The surface covered by this nanobody was a mostly helical patch on the B5 domain of the phenylalanine–tRNA ligase beta subunit from Thermotoga maritima. It had a basic side and an acidic side, with nonpolar residues between them.

Target sequence: IEPKKVMLRKARIEKILGTKVEEPGDILRRLEFQVEDRGDSYEVLVPTFRPDVEREIDLIEEIGRIYGYEKVES

Starting nanobody: QVQLVESGGGLVQPGGSLRLSCAASGSLSRRNLVGWYRQAPGEQRESVASMNMFGFENYADSVKGRFTISRDNAKNTVALQMNSLKPEDTAVYYCHAIVIGYDDDEEYWGQGTQVTVSS

Structure prediction before any mutation:
């Protein structure tokens, strides 16, 4: 069984979360996603233990959840 | 289909306060971003405050500490409390919402409410 591949548009992250997120690819890597920077987008391989992550919006939700937690902790 | 209707604008003296309210008709769904923009004559429309689907607030530097966004999902409303108002806050204020889909987003705007801060 291969990991799902999901494309993640960089511009959509900021649009949906309402704020600029520094290094969103690194946030995903800490969650064990494989992330390759393709310029305007990331190519993301979803770990097989995350069947709940299927679409671009699911990745953006993961980024937003972690970013918001870290901002409050700072 | 969502309609946004603002209320609460008006004329206020410097240092005063106003509370803007935005009523949404229709479903914003679980995934949304809501907020307020403003536009002064001759200026570009600018974001003032927003609240994302996680409840995290973001503010323009010029209003931090003076403005507070809030929302009531049960009443389907968004509010902006504006304190310590300055003449430079004079603008038309617009309620804004993004309803987030899988690949597409739908943006909705209110018609705007005038806020004037003057002696």
């Amino acid at each position: 069984i291969e990991p799902k591949k999901v494309m993640l548009r960089k511009a959509r992250i900021e649009k949906i979360l309402g704020t600029k997120v520094e290094e969103p690819g690194d946030i995903l890597r800490r969650l064990e996603f494989q992330v390759e920077d393709r310029g305007d987008s990331y190519e993301v391989l979803v770990p097989t233990f995350r069947p709940d992550v299927e679409r671009e919006i699911d990745l953006i939700e993961e980024i937003g959840r972690i970013y918001g937690y870290e901002k409050v902790e700072s | 289909q969502v309609q946004l209707v603002e209320s609460g604008g008006g004329l206020v003296q410097p240092g005063g306060s106003l509370r803007l309210s935005c009523a949404a008709s229709g479903s914003l769904s679980r995934r949304n971003l809501v907020g307020w923009y403003r536009q002064a004559p001759g200026e570009q429309r600018e974001s003032v405050a927003s609240m994302n689907m996680f409840g995290f607030e973001n503010y323009a530097d010029s209003v931090k500490g003076r403005f507070t966004i809030s929302r009531d999902n049960a009443k389907n409303t968004v509010a902006l409390q504006m304190n310590s108002l300055k003449p430079e806050d004079t603008a038309v204020y617009y309620c804004h919402a993004i309803v987030i889909g899988y690949d597409d987003d739908e943006e909705y705007w209110g018609q705007g409410t005038q806020v004037t801060v003057s002696s």

Residues are numbered sequentially along each chain, without an antibody numbering scheme. All structures and binding effects described here were inferred by computation, not observed in experiments.

In the starting model, the nanobody's first binding loop, CDR1, placed two arginines against the target's Asp58 and Glu61. CDR2 covered the target around Leu17, Gly64 and Arg65, while the acidic CDR3 faced its Arg12 and Lys15. Each mutant was built on the current lead, meaning the best design so far, and compared with it.

## Mutant 1: positions 50 and 98

Arginine in place of Ser50, with serine in place of Ile98, was predicted to be harmless. Position 50 only grazed target Gly18 with either side chain. Ile98 had rested against target Lys15, which the smaller serine scarcely reached, suggesting that this contact was dispensable. With nothing gained, the starting design remained the current lead.

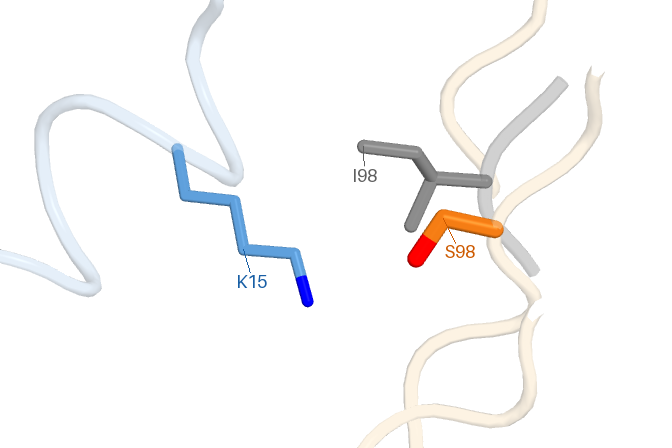
Serine (orange) in place of Ile98 (gray), beside target Lys15 (blue). Here and below, any dashes link polar atoms that lie close in one sampled model; the discussion ignores those that don't recur across predictions.

## Mutant 2: positions 50 and 54

With tyrosine in place of Ser50 and tryptophan in place of Phe54, the predicted effect was strongly negative. Phe54 had lain among target Leu17, Glu61, Gly64 and Arg65, where glycine's lack of a side chain leaves room for a flat ring. Tryptophan may have been too large, but the mutant could not be placed reliably, and the tyrosine could also have been responsible.

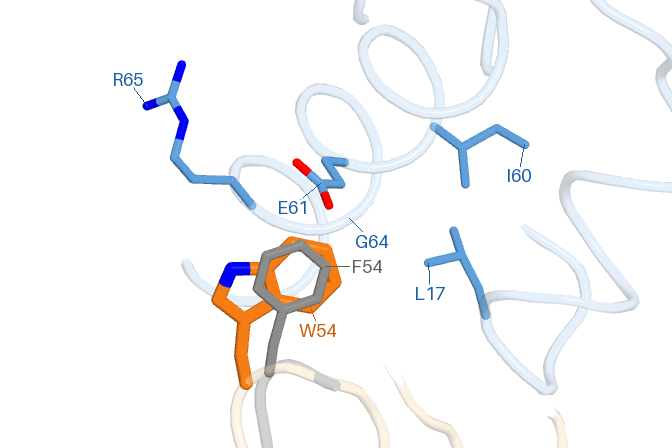
Tryptophan in place of Phe54, with target Leu17, Glu61, Gly64 and Arg65.

## Mutant 3: positions 102 and 103

Phenylalanine in place of Tyr102 and tryptophan in place of Asp103 were together predicted to be harmful. Phe102 still leaned on target Arg55, but the backbone hydrogen bond to target Arg12 disappeared. Trp103 found no lasting partner and lost the backbone bond to target Arg9. These losses probably outweighed any relief from removing a negative charge near target Glu56.

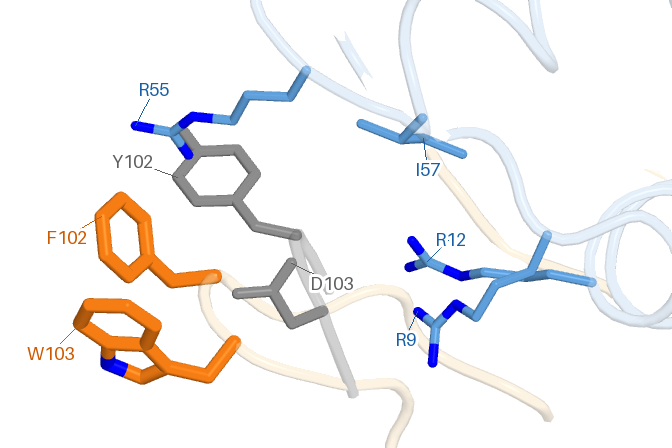
Phenylalanine in place of Tyr102 and tryptophan in place of Asp103, with target Arg9, Arg12 and Arg55.

## Mutant 4: positions 56 and 102

The predicted effect of valine in place of Phe56 and leucine in place of Tyr102 was neutral. Val56 still met target Gly68, and Leu102 preserved both the backbone bond to target Arg12 and the contact with Arg55. Neither position seemed to need an aromatic ring, although the mutations were not kept.

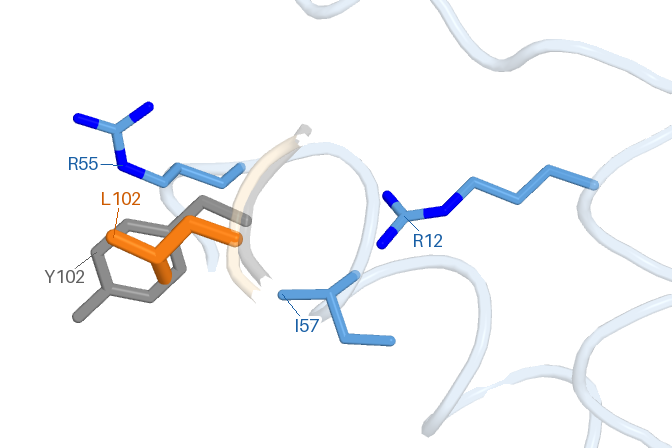
Leucine in place of Tyr102, with target Arg12, Arg55 and Ile57.

## Mutant 5: positions 54 and 102

Serine in place of Phe54, paired with proline in place of Tyr102, was predicted to be very harmful. No dependable model of the complex emerged. Serine would leave most of the ring's space over target Gly64 empty, while proline could distort the backbone that had bonded to target Arg12. Either might explain the result.

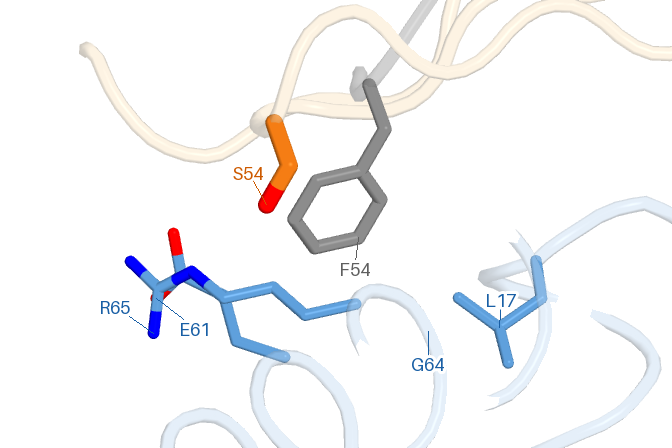
Serine in place of Phe54, with target Leu17, Glu61, Gly64 and Arg65.

## Mutant 6: positions 50 and 98

Glutamine in place of Ser50 and tryptophan in place of Ile98 had a negative predicted effect. The binding geometry became uncertain, so the new contacts were unknown. Since a long arginine at 50 and a small serine at 98 had been tolerated together, crowding by tryptophan near target Lys15 was a plausible cause.

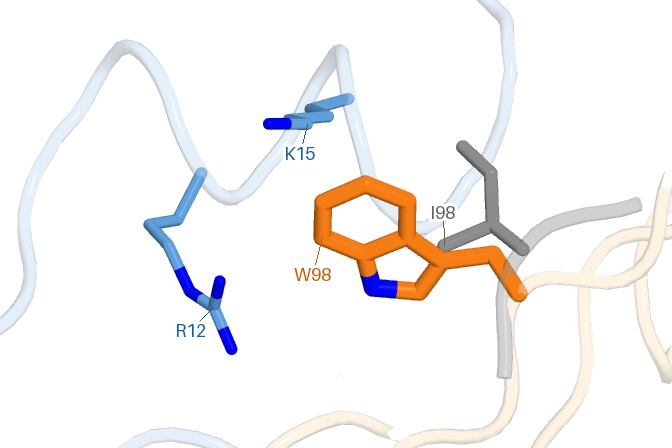
Tryptophan in place of Ile98, with target Arg12 and Lys15.

## Mutant 7: positions 31, 54 and 103

Glycine in place of Arg31, aspartate in place of Phe54 and serine in place of Asp103 were predicted to be severely harmful. Arg31 had formed salt bridges, pairings of opposite charges, with target Asp58 and Glu61, which glycine cannot do. Asp54 would also bring a negative charge near that glutamate. Without a trustworthy structure, these explanations remained inferences.

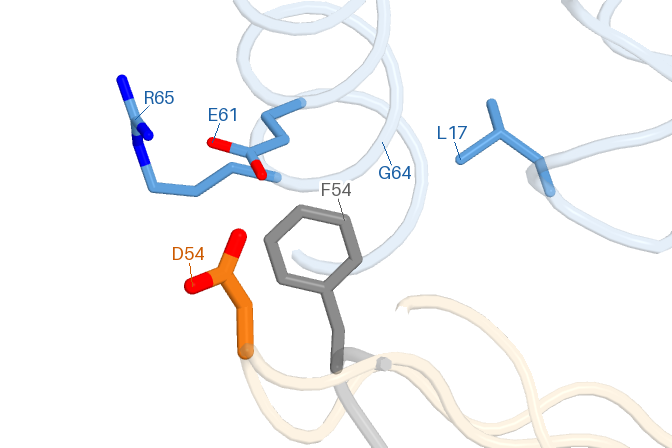
Aspartate in place of Phe54, with target Leu17, Glu61, Gly64 and Arg65.

## Mutant 8: positions 31 and 105

For tyrosine in place of Arg31 and phenylalanine in place of Asp105, the predicted effect was negative. Tyr31 made no stable contact, abandoning the bridges to target Asp58 and Glu61. Phe105 lay against target Arg12 and Lys15, where aspartate had paired with their charges. Binder Asp104 picked up a bridge to that arginine, while Gly101 and Tyr102 lost their backbone bonds to it. Losing Arg31 was a likely cost, but could not be separated from the CDR3 changes.

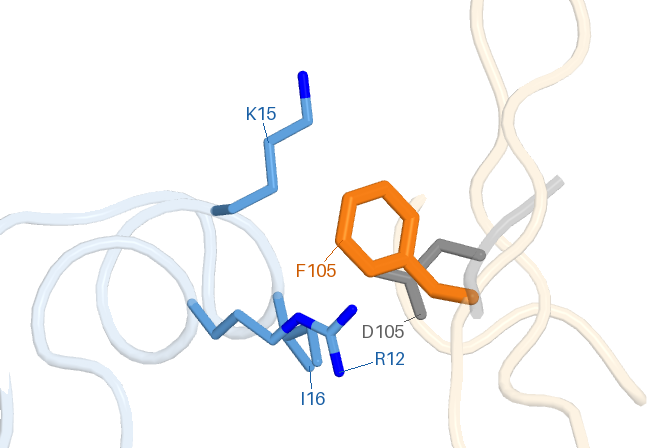
Phenylalanine in place of Asp105, with target Arg12, Lys15 and Ile16.

## Mutant 9: positions 33 and 54

Tryptophan in place of Leu33 and methionine in place of Phe54 were predicted to be highly harmful. The nanobody had no well-defined placement. Leu33 had sat against target Gly18, perhaps with little room to grow, and flexible methionine may have been a poor substitute for a flat ring despite being nonpolar.

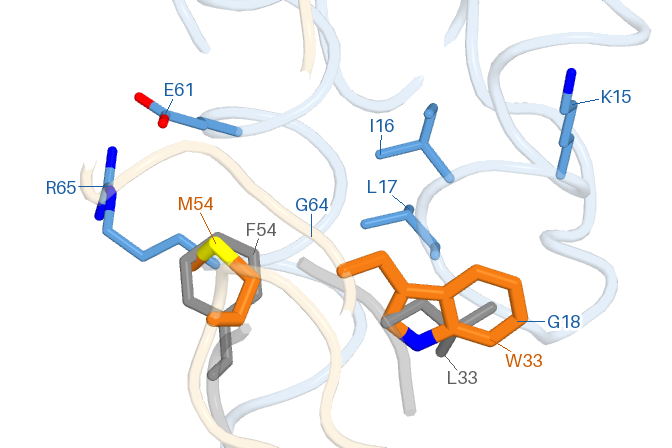
Methionine in place of Phe54 and tryptophan in place of Leu33, with target Leu17, Gly18, Glu61 and Gly64.

## Mutant 10: positions 53 and 102

Lysine in place of Met53 and aspartate in place of Tyr102 gave a negative predicted effect. The original residues had touched target Glu61 and Arg55, respectively, so both new charges looked complementary. Yet no convincing complex was obtained. Charged groups must shed water to pair, and that cost may have gone unrepaid.

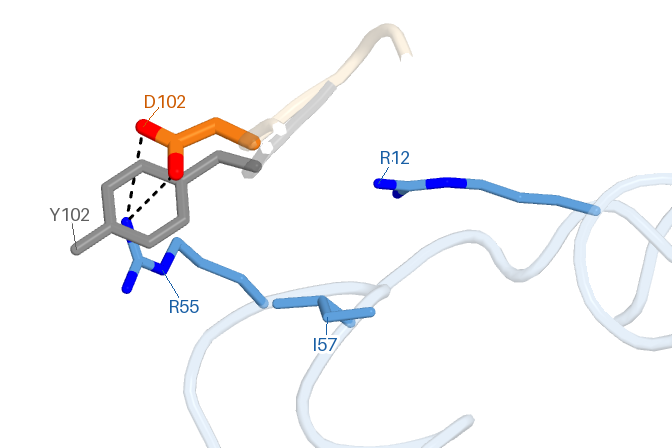
Aspartate in place of Tyr102, with target Arg12, Arg55 and Ile57.

## Mutant 11: positions 100 and 105

Valine in place of Ile100 and tyrosine in place of Asp105 were predicted to be very helpful, and this mutant became the current lead. Val100 retained the contacts with target Ile16 and Ile57. Tyr105 exchanged salt bridges for packing against target Arg12 and Lys15, whose long side chains offer a ring a broad surface. That packing may have driven the gain, which came despite lost backbone bonds from binder residues 101 to 103, but valine's share was unknown.

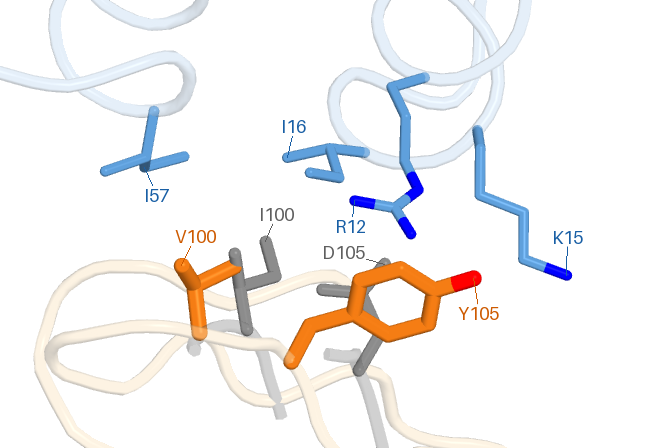
Tyrosine in place of Asp105 and valine in place of Ile100, with target Arg12, Lys15, Ile16 and Ile57.

## Mutant 12: positions 58 and 105

Threonine in place of Asn58, with aspartate in place of Tyr105, was predicted to be harmful. Asp105 regained its bridges to target Arg12 and Lys15, and the three CDR3 backbone bonds returned. However, the ring was gone, and Thr58 lacked asparagine's hydrogen bond to target Thr19. Either loss could have mattered, and the restored polar contacts apparently did not compensate.

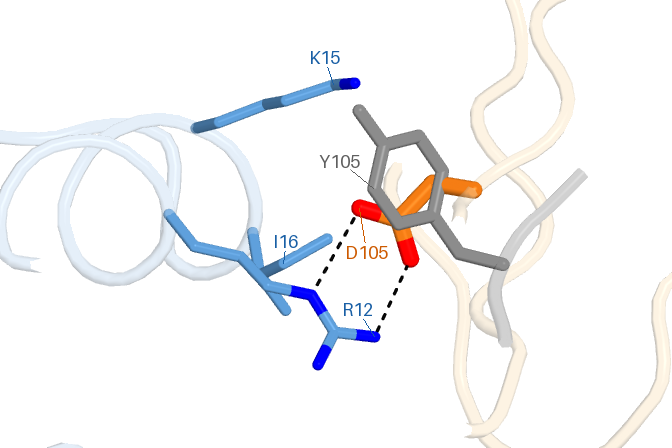
Aspartate in place of Tyr105, with target Arg12, Lys15 and Ile16.

## Mutant 13: positions 30, 33 and 98

The predicted effect of tryptophan in place of Arg30, lysine in place of Leu33 and valine in place of Ile98 was strongly negative. The model was too uncertain to show new contacts. Tryptophan could not replace Arg30's salt bridge to target Glu61, and lysine would put a charge where leucine had met target Gly18. Both seemed likelier causes than the modest trimming at 98.

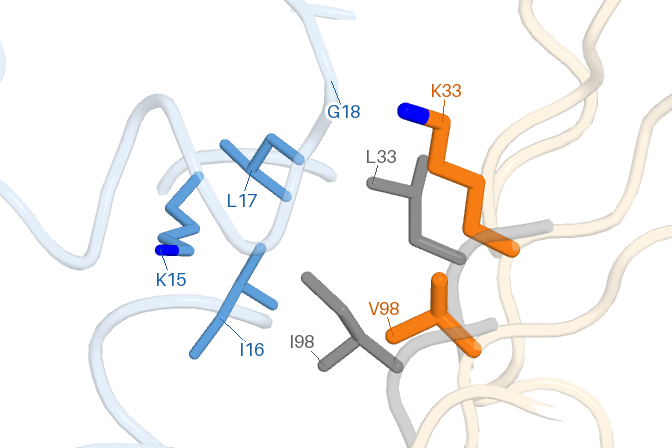
Lysine in place of Leu33 and valine in place of Ile98, with target Lys15, Ile16, Leu17 and Gly18.

## Mutant 14: positions 56, 102 and 105

Methionine in place of Phe56, with aspartate in place of both Tyr102 and Tyr105, was predicted to be harmless, leaving the current lead unchanged. Met56 reached target Tyr67 as well as Gly68. Asp102 bridged to target Arg55, which tyrosine had only brushed, and Asp105 bridged to target Arg12. Together with recovered backbone bonds, these contacts may have offset the loss of the ring at 105.

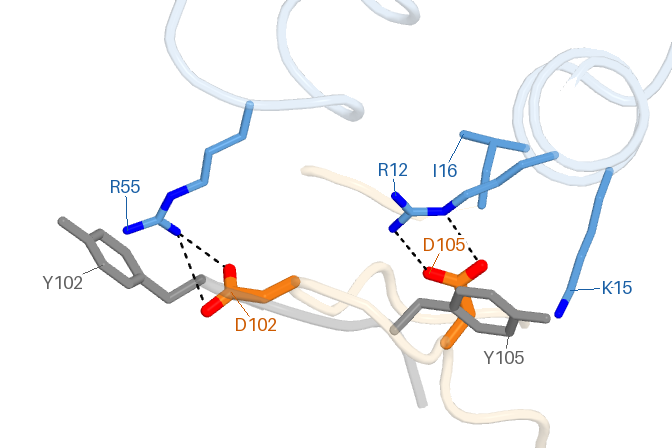
Aspartate in place of Tyr102 and Tyr105, with target Arg12, Lys15, Ile16 and Arg55.

## Mutant 15: positions 31, 50 and 54

Glutamine in place of Arg31, leucine in place of Ser50 and lysine in place of Phe54 had a large negative predicted effect. No reliable arrangement was found. Neutral glutamine could not sustain salt bridges to target Asp58 and Glu61, and lysine probably covered target Gly64 less well than a ring. Leucine's contribution was unclear.

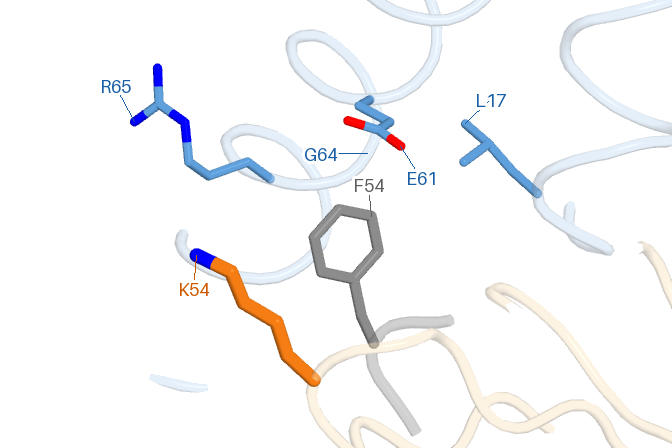
Lysine in place of Phe54, with target Leu17, Glu61, Gly64 and Arg65.

## Mutant 16: positions 56 and 105

Methionine in place of Phe56 and arginine in place of Tyr105 were predicted to be helpful, and both passed into the current lead. Position 56 shifted its contact from target Gly68 to Tyr67, whose ring suits methionine's polarizable sulfur. Arg105 held no consistent contact, but binder Glu106 gained a bridge to target Arg12. These gains may have outweighed the lost tyrosine packing, though the contacts explained the result only partly.

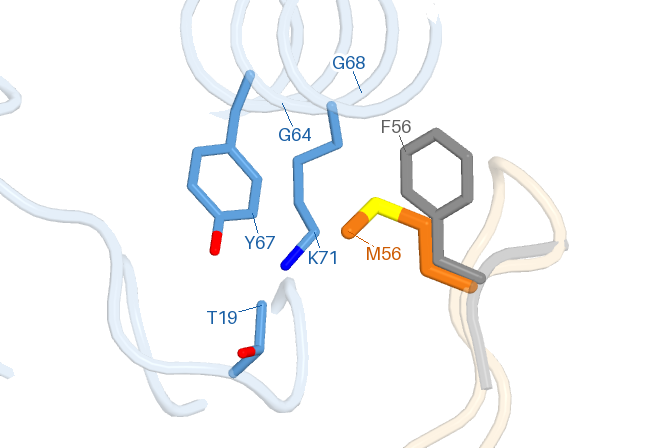
Methionine in place of Phe56, with target Gly64, Tyr67 and Gly68.

## Mutant 17: positions 29, 32 and 105

With glycine in place of Ser29, serine in place of Asn32 and tyrosine in place of Arg105, the predicted effect was positive, and all three were kept. Unlike the arginine, Tyr105 nestled among target Arg12, Ile16, Glu56 and Ile57, and hydrogen-bonded to that glutamate. Binder Leu33 and Ile98 now reached target Ile16, and Asp104 bridged to target Arg9, while Glu106 lost its bridge. Positions 29 and 32 had no persistent target contact before or after, so any contribution was presumably through loop shape.

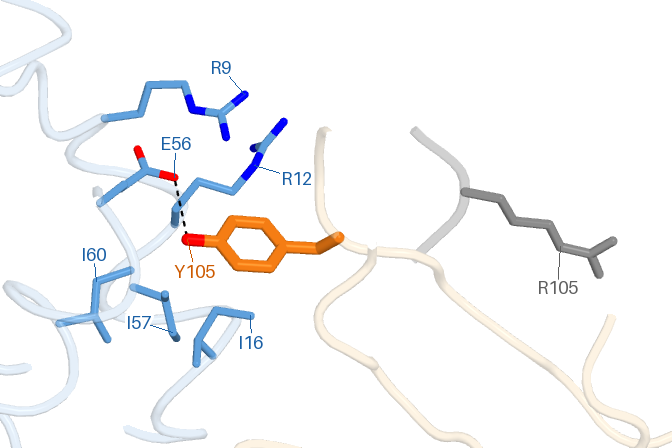
Tyrosine in place of Arg105, with the old binder overlaid on the new pose, beside target Arg12, Ile16, Glu56 and Ile57.

## The resulting design

Mutant 17 was the best design overall, with a confidently modelled interface and a large predicted improvement over the start. It carried glycine in place of Ser29, serine in place of Asn32, methionine in place of Phe56, valine in place of Ile100 and tyrosine in place of Asp105.

Final nanobody: QVQLVESGGGLVQPGGSLRLSCAASGSLGRRSLVGWYRQAPGEQRESVASMNMFGMENYADSVKGRFTISRDNAKNTVALQMNSLKPEDTAVYYCHAIVVGYDDYEEYWGQGTQVTVSS

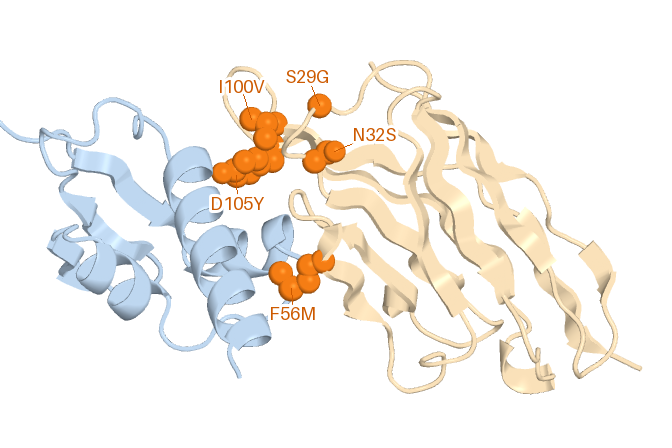
The final complex, with the target pale blue, the binder pale orange and side chains that differ from the start as orange spheres.

## What the predictions favored

On the target's acidic side, the predictions favored keeping binder Arg30 and Arg31 against Asp58 and Glu61, with binder Phe54 lying over target Gly64. Every mutant that replaced Phe54 fared far worse, although each also carried other mutations. Medium-sized nonpolar side chains suited binder positions 33, 53, 56, 98 and 100, and Asn52 supplied a hydrogen bond to the backbone of target Leu17.

On the basic side, the best model combined binder Tyr105, packed between target Arg12 and the nearby isoleucines, with flanking acids at 104 and 107 paired to target Arg9 and Lys15. Position 105 accepted other residues in some combinations, as did 102. The changes to avoid, as far as combined mutations could show, were replacing Phe54, removing the CDR1 arginines, adding bulk or charge at 33, and introducing tryptophan at 98 or 103.